Scientist: The target is ribosome-binding factor A from Helicobacter: MNIKQQRTESMLQEILSGALSQLNDTQINSLSITDVKCSKGKQSAEVFIEATDISPNERKLIVQKLNKAQGILKDYILSSTQWFRAPNLRFSFDDSLKNANTLDSIFAQIAKEKSSKN

The starting binder is a nanobody, numbered sequentially along its chain: QVKLQQSGGGLVQPGGSLRLSCAASESSFKFPPMGWYRQAPGNQRELVATIGYYGRIKYADSVKGRFTISRDNAKNTVYLQMNNLEPGDTAVYYCNLSVLAGLTGYAQYWGQGTQVTVSS

Co-folded model of the target and the binder:
């Protein structure tokens, strides 16, 4: 992964976090984006959303709403950047923080005498 | 909510110049485009220029080459430099901030408006 791709992904994360926070939908405007992974050439982007305290049924509804907002989110990206084209957006939930906290608890208990901040 | 405070405007002779400013009172809407619209008596409000956070600019055809929009992101302030003004530019100029609302639309915040009059 090169510096230009990392910069694009960071920019998308900032822009999309701002966009979601503006939407007049309390289920959407409280979401946290944890990461964005963009294809080369900005053809598509996968947007990862923090899953903590979001049930599987809520996740389905949220993804449906986000897919419905695809067009306006792409327009927001274009209006914010000098890009000719916005990537197609794919939304996924990121359970890694919740799972990592569980594993970190277990490993911290085992490795207590180490100063491990994993 | 955000407040848009405009400054500038006034009376000018044809060929003259004016500079408009518009400051947003809060930074909570950092990335949305900002811009300028104008409304002459008897007309609908029309786009003059917009500018995105990272510099995407759009102008109405009638002002291209004469007007320049710019943005100071640190001050949440947008500017419109108006050169070579013509009587047809006479209007109330409104600062605008477009934010996402609902899943398919935008909400608009407007400044108070400032009169620009170009009289021969």
């Amino acid at each position: 992964m090169n510096i230009k791709q990392q910069r694009t992904e960071s920019m998308l994360q900032e822009i999309l976090s701002g966009a979601l926070s503006q939407l007049n939908d309390t289920q959407i405007n409280s979401l946290s984006i944890t990461d964005v992974k963009c294809s080369k050439g900005k053809q598509s982007a996968e947007v990862f959303i923090e899953a903590t305290d979001i049930s599987p049924n809520e996740r389905k509804l949220i993804v449906q709403k986000l897919n419905k907002a695809q067009g306006i989110l792409k327009d927001y990206i274009l209006s914010s950047t000098q890009w000719f084209r916005a990537p197609n957006l794919r939304f996924s939930f990121d359970d890694s923080l919740k799972n990592a906290n569980t594993l970190d608890s277990i490993f911290a208990q085992i490795a207590k005498e180490k100063s491990s901040k994993n | 909510q955000v407040k848009l405070q405009q400054s500038g405007g006034g009376l000018v002779q044809p060929g003259g110049s004016l500079r408009l400013s518009c400051a947003a009172s809060e930074s909570s809407f950092k990335f949305p485009p900002m811009g300028w619209y104008r409304q002459a008596p008897g007309n609908q409000r029309e786009l003059v220029a917009t500018i995105g956070y990272y510099g995407r600019i759009k102008y109405a055809d009638s002002v291209k080459g004469r007007f320049t929009i710019s943005r100071d992101n640190a001050k949440n302030t947008v500017y419109l430099q108006m050169n070579n003004l013509e009587p047809g530019d006479t209007a109330v100029y409104y600062c605008n901030l477009s934010v996402l609302a609902g899943l398919t639309g935008y909400a608009q915040y407007w400044g108070q408006g400032t009169q620009v009059t170009v009289s021969s």

How does it sit?

Colleague: Every structure and outcome here is computed, not measured. The nanobody covers a mostly helical surface. In CDR1, Phe29 lies against the target's Gln22, Phe31 against Glu14, Ile15 and Tyr76, Pro32 against Tyr76, and Pro33 against Ser79. In CDR2, Tyr54, Gly55 and Arg56 gather around the target's stretch from Leu78 to Trp83, with Tyr54 also reaching Met11, Glu14 and Ile15. In CDR3, Leu100 sits among the target's Ala19, Leu23, Ile72 and Tyr76, with Leu103 and Tyr106 along the helix carrying Ile72.

Scientist: Take histidine in place of the binder's Arg56, which hydrogen-bonds to the backbone of the target's Leu78 and Trp83 and rests on Leu78 and Ser79. Does the variant gain or lose affinity?

Colleague: It loses predicted affinity, so the starting design remains the parent, the best so far and the base for each new swap. The variant has no reliable pose. In this setting, the shorter histidine may not make up for arginine's reach to those backbone groups.

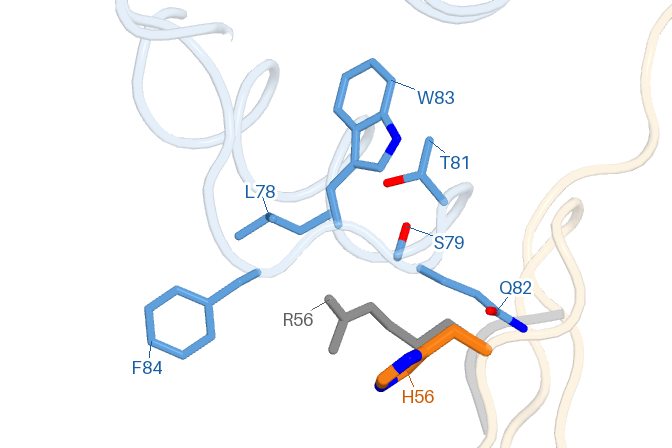
Histidine in place of Arg56, laid onto the parent's pose near Leu78, Ser79 and Trp83, with the old side chain gray, the new one orange and target residues blue. In every panel, a dashed line is a polar contact in that particular model; a bond that most other predictions lack is treated as absent in the text.

Scientist: The binder's Tyr106 leans on the target's Ile72. Is a variant with valine there worse at binding?

Colleague: Yes, it is predicted to be worse, and its placement is uncertain. Valine is hydrophobic too, but probably too short to cover Ile72 as the ring does. Tyrosine stays.

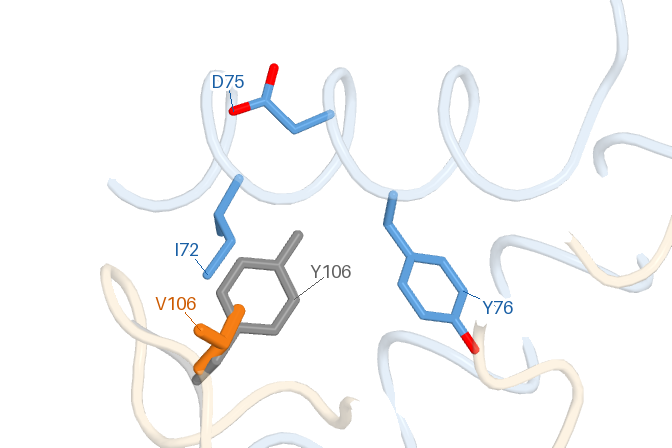
Valine in place of Tyr106, beside the target's Ile72, Asp75 and Tyr76.

Scientist: Does glutamate in place of Arg56, with those same backbone bonds at stake, make a better or a worse binder?

Colleague: A far worse one by prediction, with no dependable pose. Backbone carbonyls need hydrogen-bond donors, so a negatively charged acceptor is probably a poor neighbor for this stretch. The parent is unchanged.

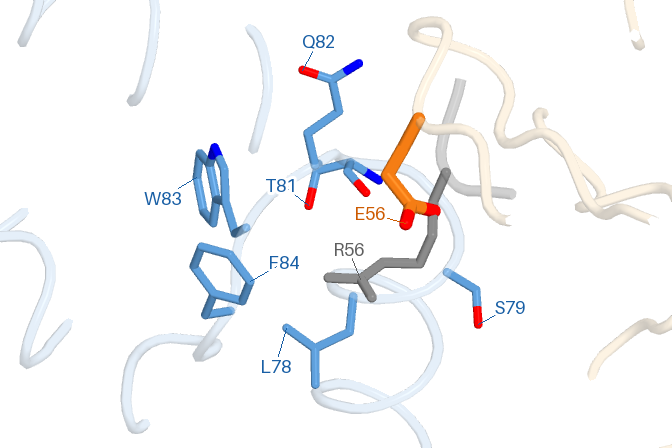
Glutamate in place of Arg56, near the target's Leu78, Ser79 and Trp83.

Scientist: The binder's Pro32 rests against the target's Tyr76. Does glycine in its place weaken or strengthen the grip?

Colleague: It strengthens the modelled grip, and this variant becomes the parent. Gly32 hydrogen-bonds to Tyr76 through its backbone, and the binder's Tyr106 gains a bond to Tyr76's backbone. Meanwhile Tyr54 loses its packing against the target's Ser80, and Gly55 its bond to Gln82. Proline lacks a backbone NH and restricts the chain, so glycine plausibly lets the loop settle and bond where it could not before.

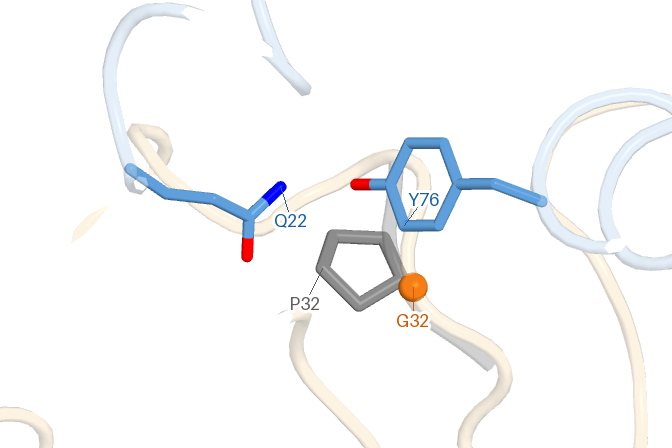
Glycine in place of Pro32, with the target's Gln22 and Tyr76.

Scientist: In this parent, the binder's Leu103 lies against the target's Leu23, Lys65 and Ala69. Does proline there gain or lose affinity?

Colleague: It loses affinity in the prediction, so leucine is kept. Proline only grazes Leu23, Ala69 and Ile72. Its compact ring probably cannot fill the space that leucine reaches.

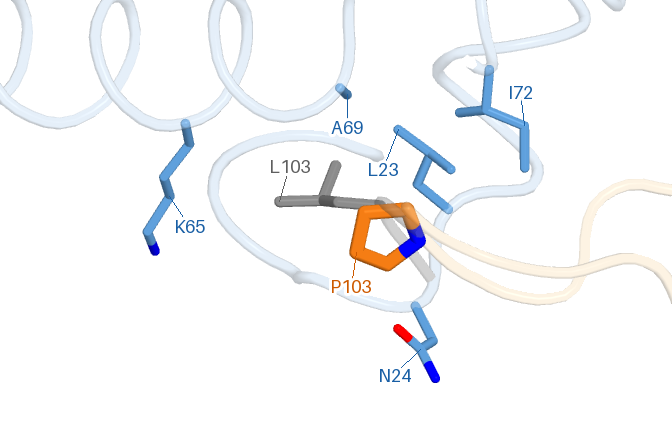
Proline in place of Leu103, near the target's Leu23, Lys65, Ala69 and Ile72.

Scientist: The binder's Tyr54 covers the target's Met11, Ile15 and Thr81, hydrogen-bonds to Glu14, and pairs backbone to backbone with Ser80. Is leucine in its place worse at binding?

Colleague: Yes, the predicted binding is far worse, and no clear pose emerges. Leucine is greasy but offers neither a flat ring nor a hydroxyl for Glu14, and either loss could matter. The swap is dropped.

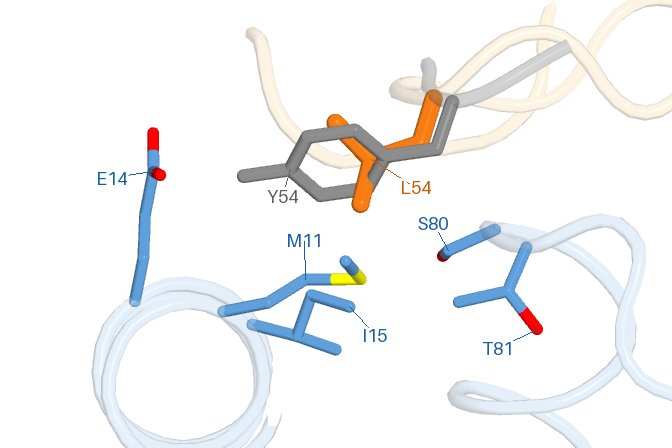
Leucine in place of Tyr54, among the target's Met11, Glu14, Ile15 and Thr81.

Scientist: Now take lysine in place of Gly32, asparagine in place of Gly105 and phenylalanine in place of Tyr106 together. Gly32 bonds to the target's Tyr76, Gly105 brushes Ile72, and Tyr106 rests on Ile72 while bonding to Tyr76's backbone. A better or a worse binder?

Colleague: A much worse binder, as computed, with no settled pose, so the parent stands. Lysine may crowd the spot beside Tyr76, and phenylalanine lacks tyrosine's hydroxyl, but the blame cannot be assigned to any single swap.

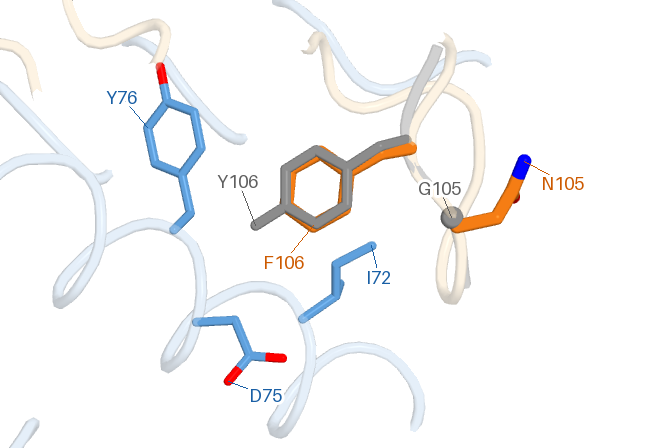
Phenylalanine in place of Tyr106 and asparagine in place of Gly105, near the target's Ile72, Asp75 and Tyr76.

Scientist: Does tryptophan in place of Tyr54, over the target's Met11 and Ile15 and next to Glu14, weaken or strengthen the grip?

Colleague: It greatly weakens the predicted grip and leaves the pose unresolved. Being aromatic is apparently not enough: the larger ring may fit badly, and its NH sits elsewhere than tyrosine's hydroxyl. Tyr54 remains.

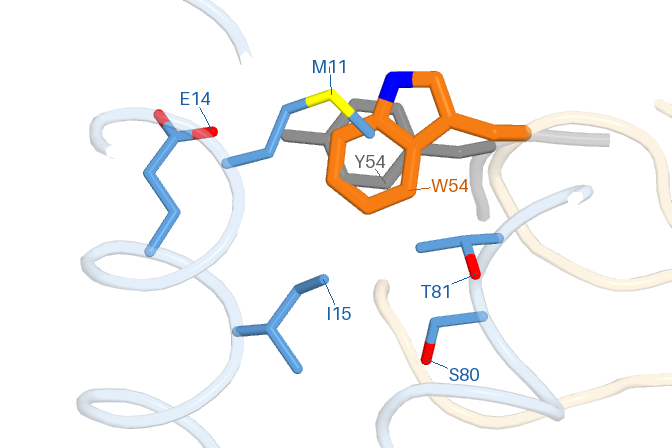
Tryptophan in place of Tyr54, near the target's Met11, Glu14 and Ile15.

Scientist: Consider phenylalanine in place of Tyr54, tyrosine in place of Leu103 and lysine in place of Tyr106. The old residues meet the target around Glu14, Ala69 and Ile72, respectively. Is affinity gained or lost?

Colleague: The prediction is a large loss, without a trustworthy pose, and none of the swaps is kept. The variant removes the hydroxyl facing Glu14, adds bulk by Ala69 and puts a charge by hydrophobic Ile72. Any of these might contribute.

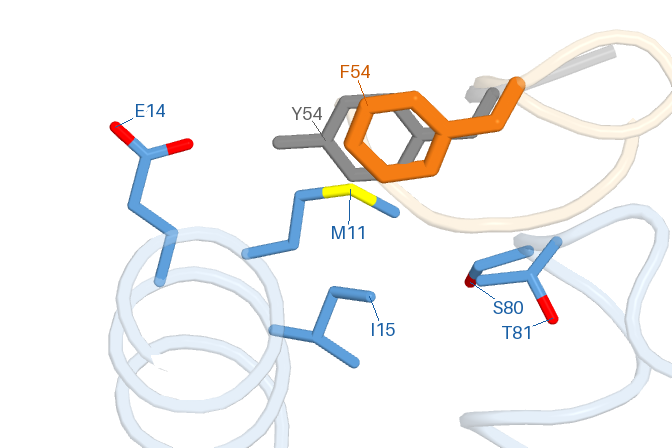
Phenylalanine in place of Tyr54, with the target's Met11, Glu14, Ile15 and Thr81.

Scientist: The binder's Gly52 makes only glancing contact with the target's Ser79 and Ser80. Is serine in its place worse at binding?

Colleague: Yes, far worse by prediction, and the binder cannot be placed with confidence. Such light contacts don't explain that. Perhaps there is no room for a side chain, or CDR2 needs a backbone shape that glycine allows. Glycine stays.

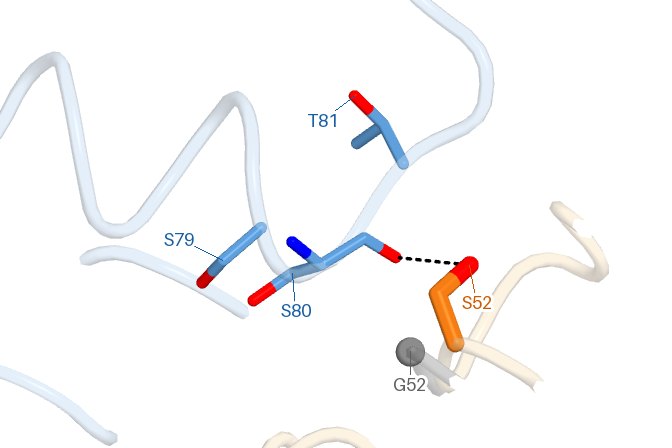
Serine in place of Gly52, beside the target's Ser79, Ser80 and Thr81.

Scientist: And serine in place of Gly55, which just skims the target's Ser80 and Gln82? A better or a worse binder?

Colleague: It is expected to be a far worse binder, again lacking a firm pose, so the parent holds. The contacts say little here too. Glycine may permit a turn that positions the neighboring Tyr54.

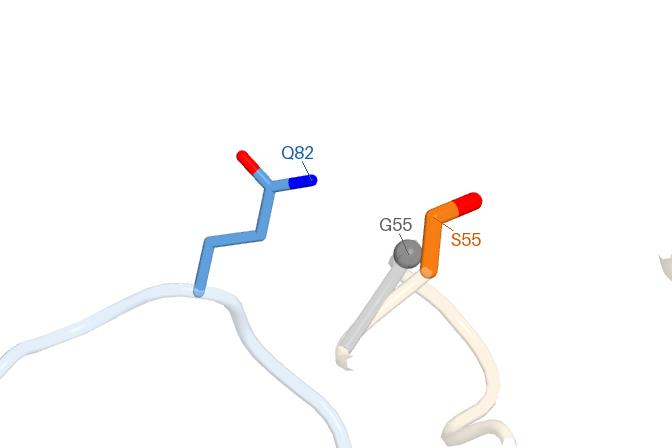
Serine in place of Gly55, near the target's Gln82.

Scientist: Try histidine in place of Arg56, asparagine in place of Gly105 and histidine in place of Gln108. Arg56 now bonds to the backbone of the target's Leu78, Thr81 and Trp83 and rests on Leu78 and Ser79. Gly105 brushes Ile72, and Gln108 has no lasting target contact. Is the grip weaker or stronger?

Colleague: Stronger in the model, and the new parent carries all three. His56 keeps the bonds to Leu78 and Thr81 and lies against Ser79 and Thr81. Asn105 still only brushes Ile72, and His108 makes no steady contact. Elsewhere, the binder's Ala101 gains a backbone-to-backbone bond with the target's Asn24, and Thr104 settles against Lys68, suggesting that CDR3 seats better. No single swap can take the credit. Histidine alone at 56 fared worse in the starting design, so its effect may depend on Gly32 or the accompanying swaps.

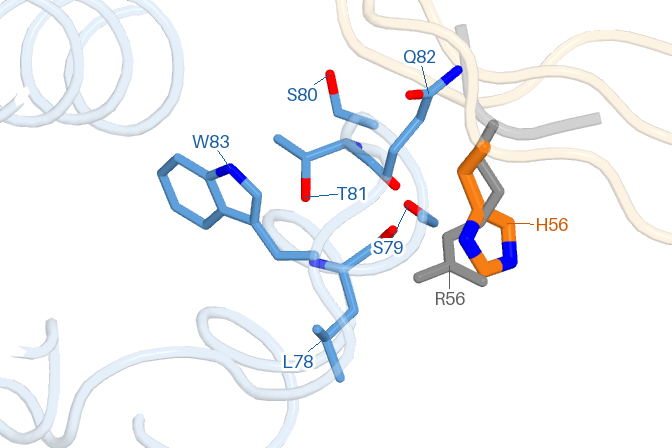
Histidine in place of Arg56, near the target's Leu78, Ser79, Thr81 and Trp83.

Scientist: Next come serine in place of Phe31, arginine in place of Tyr53 and phenylalanine in place of Tyr54. Phe31 covers the target's Glu14, Ile15 and Tyr76, Tyr53 grazes Ser80, and Tyr54 still bonds to Glu14 beside Met11 and Ile15. Does this gain or lose affinity?

Colleague: It loses a great deal of computed affinity and has no reliable pose, so it is set aside. Removing both Phe31's ring and Tyr54's hydroxyl could undo the patch around Glu14 and Ile15, though their effects cannot be separated from the arginine's.

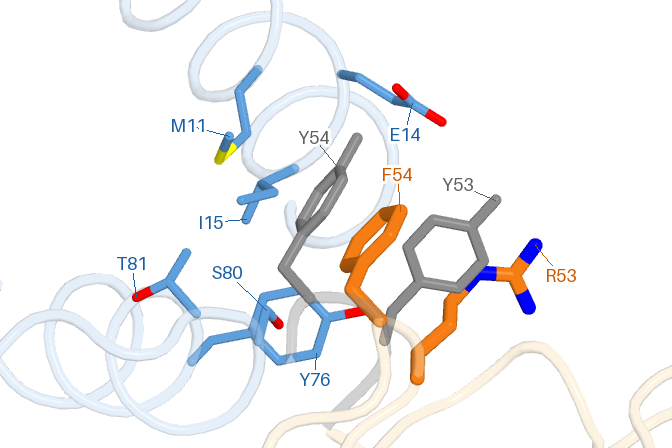
Phenylalanine in place of Tyr54 and arginine in place of Tyr53, near the target's Glu14, Ile15, Tyr76 and Ser80.

Scientist: Is histidine alone in place of Tyr54, with its packing and its bond to the target's Glu14, worse at binding?

Colleague: Yes, it is predicted to be far worse, and tyrosine is retained. His54 still lies against Met11, Ile15 and Thr81 and keeps the backbone bond with Ser80, while the binder's His56 gains contact with Ser80. What disappears is the bond to Glu14. That suggests tyrosine's hydroxyl, at just that reach, matters, which fits every replacement tried here.

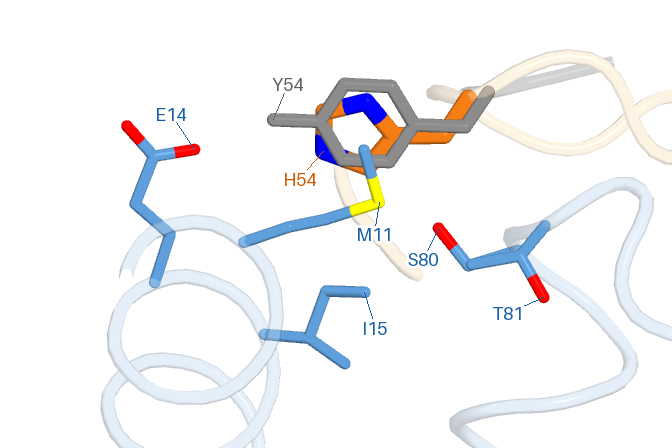
Histidine in place of Tyr54, among the target's Met11, Glu14, Ile15, Ser80 and Thr81.

Scientist: The binder's Leu100 nestles among the target's Ala19, Gln22, Leu23, Ile72 and Tyr76, with a backbone bond to Gln22. Does glutamine there make a better or a worse binder?

Colleague: A far worse one in the prediction, with its position in doubt. A polar amide probably pays heavily for leaving water to enter this mostly hydrophobic pocket. Leucine stays.

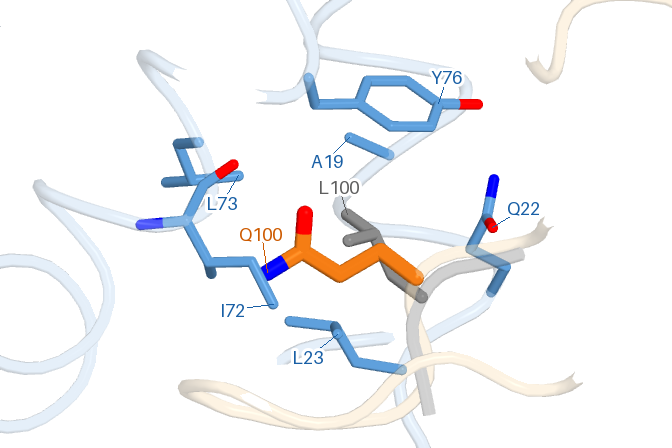
Glutamine in place of Leu100, laid onto the parent's pose among the target's Ala19, Leu23, Ile72 and Tyr76.

Scientist: The binder's Ser98 has no persistent contact with the target. Does arginine in its place weaken or strengthen the grip?

Colleague: It strengthens the predicted grip and is kept. Arg98 forms a salt bridge with the target's Asp75, while the binder's Tyr106 loses its bond to Tyr76's backbone. The long, positive side chain reaches a charge that serine could not, which apparently outweighs that loss.

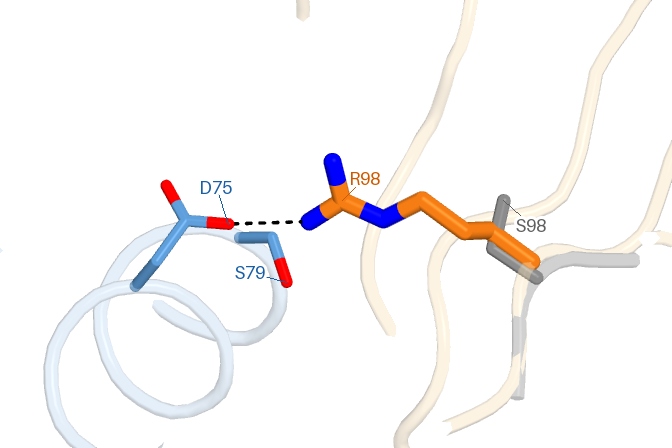
Arginine in place of Ser98, with the target's Asp75 and Ser79.

Scientist: Which design is best overall?

Colleague: That variant, which carries Gly32, His56, Arg98, Asn105 and His108. It is predicted to bind far better than the start, with a confidently modelled interface. Its sequence is: QVKLQQSGGGLVQPGGSLRLSCAASESSFKFGPMGWYRQAPGNQRELVATIGYYGHIKYADSVKGRFTISRDNAKNTVYLQMNNLEPGDTAVYYCNLRVLAGLTNYAHYWGQGTQVTVSS

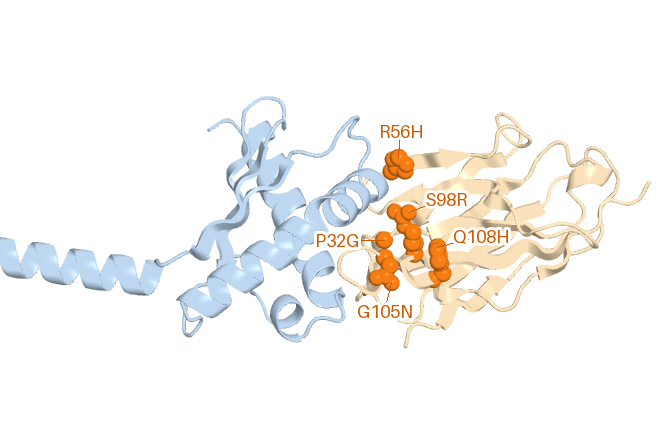
The whole final complex, with the target pale blue, the binder pale orange and side chains that differ from the start as orange spheres.

Scientist: So what does this target want from a binder?

Colleague: The predictions favor hydrophobic packing bordered by well-placed polar contacts. On the binder, they favor tyrosine at 54, covering the target's Met11 and Ile15 while bonding to Glu14, and leucine at 100 in the pocket between Ala19, Leu23, Ile72 and Tyr76. Leu103 rests on Lys65 and Ala69, and Tyr106 covers Ile72 and, in the final design, bonds to Asp75. Phe31 also lies on Ile15 and Tyr76, though it was never changed alone.

They also favor glycine at 32 for a backbone bond to the target's Tyr76, and arginine at 98 opposite Asp75. Position 56 suits a hydrogen-bond donor facing the backbone around Leu78, either arginine or, in the final combination, histidine. They weigh against a negative charge at 56, a polar residue at 100, shorter side chains at 103 or 106, replacing Tyr54, and adding even serine's small side chain at 52 or 55.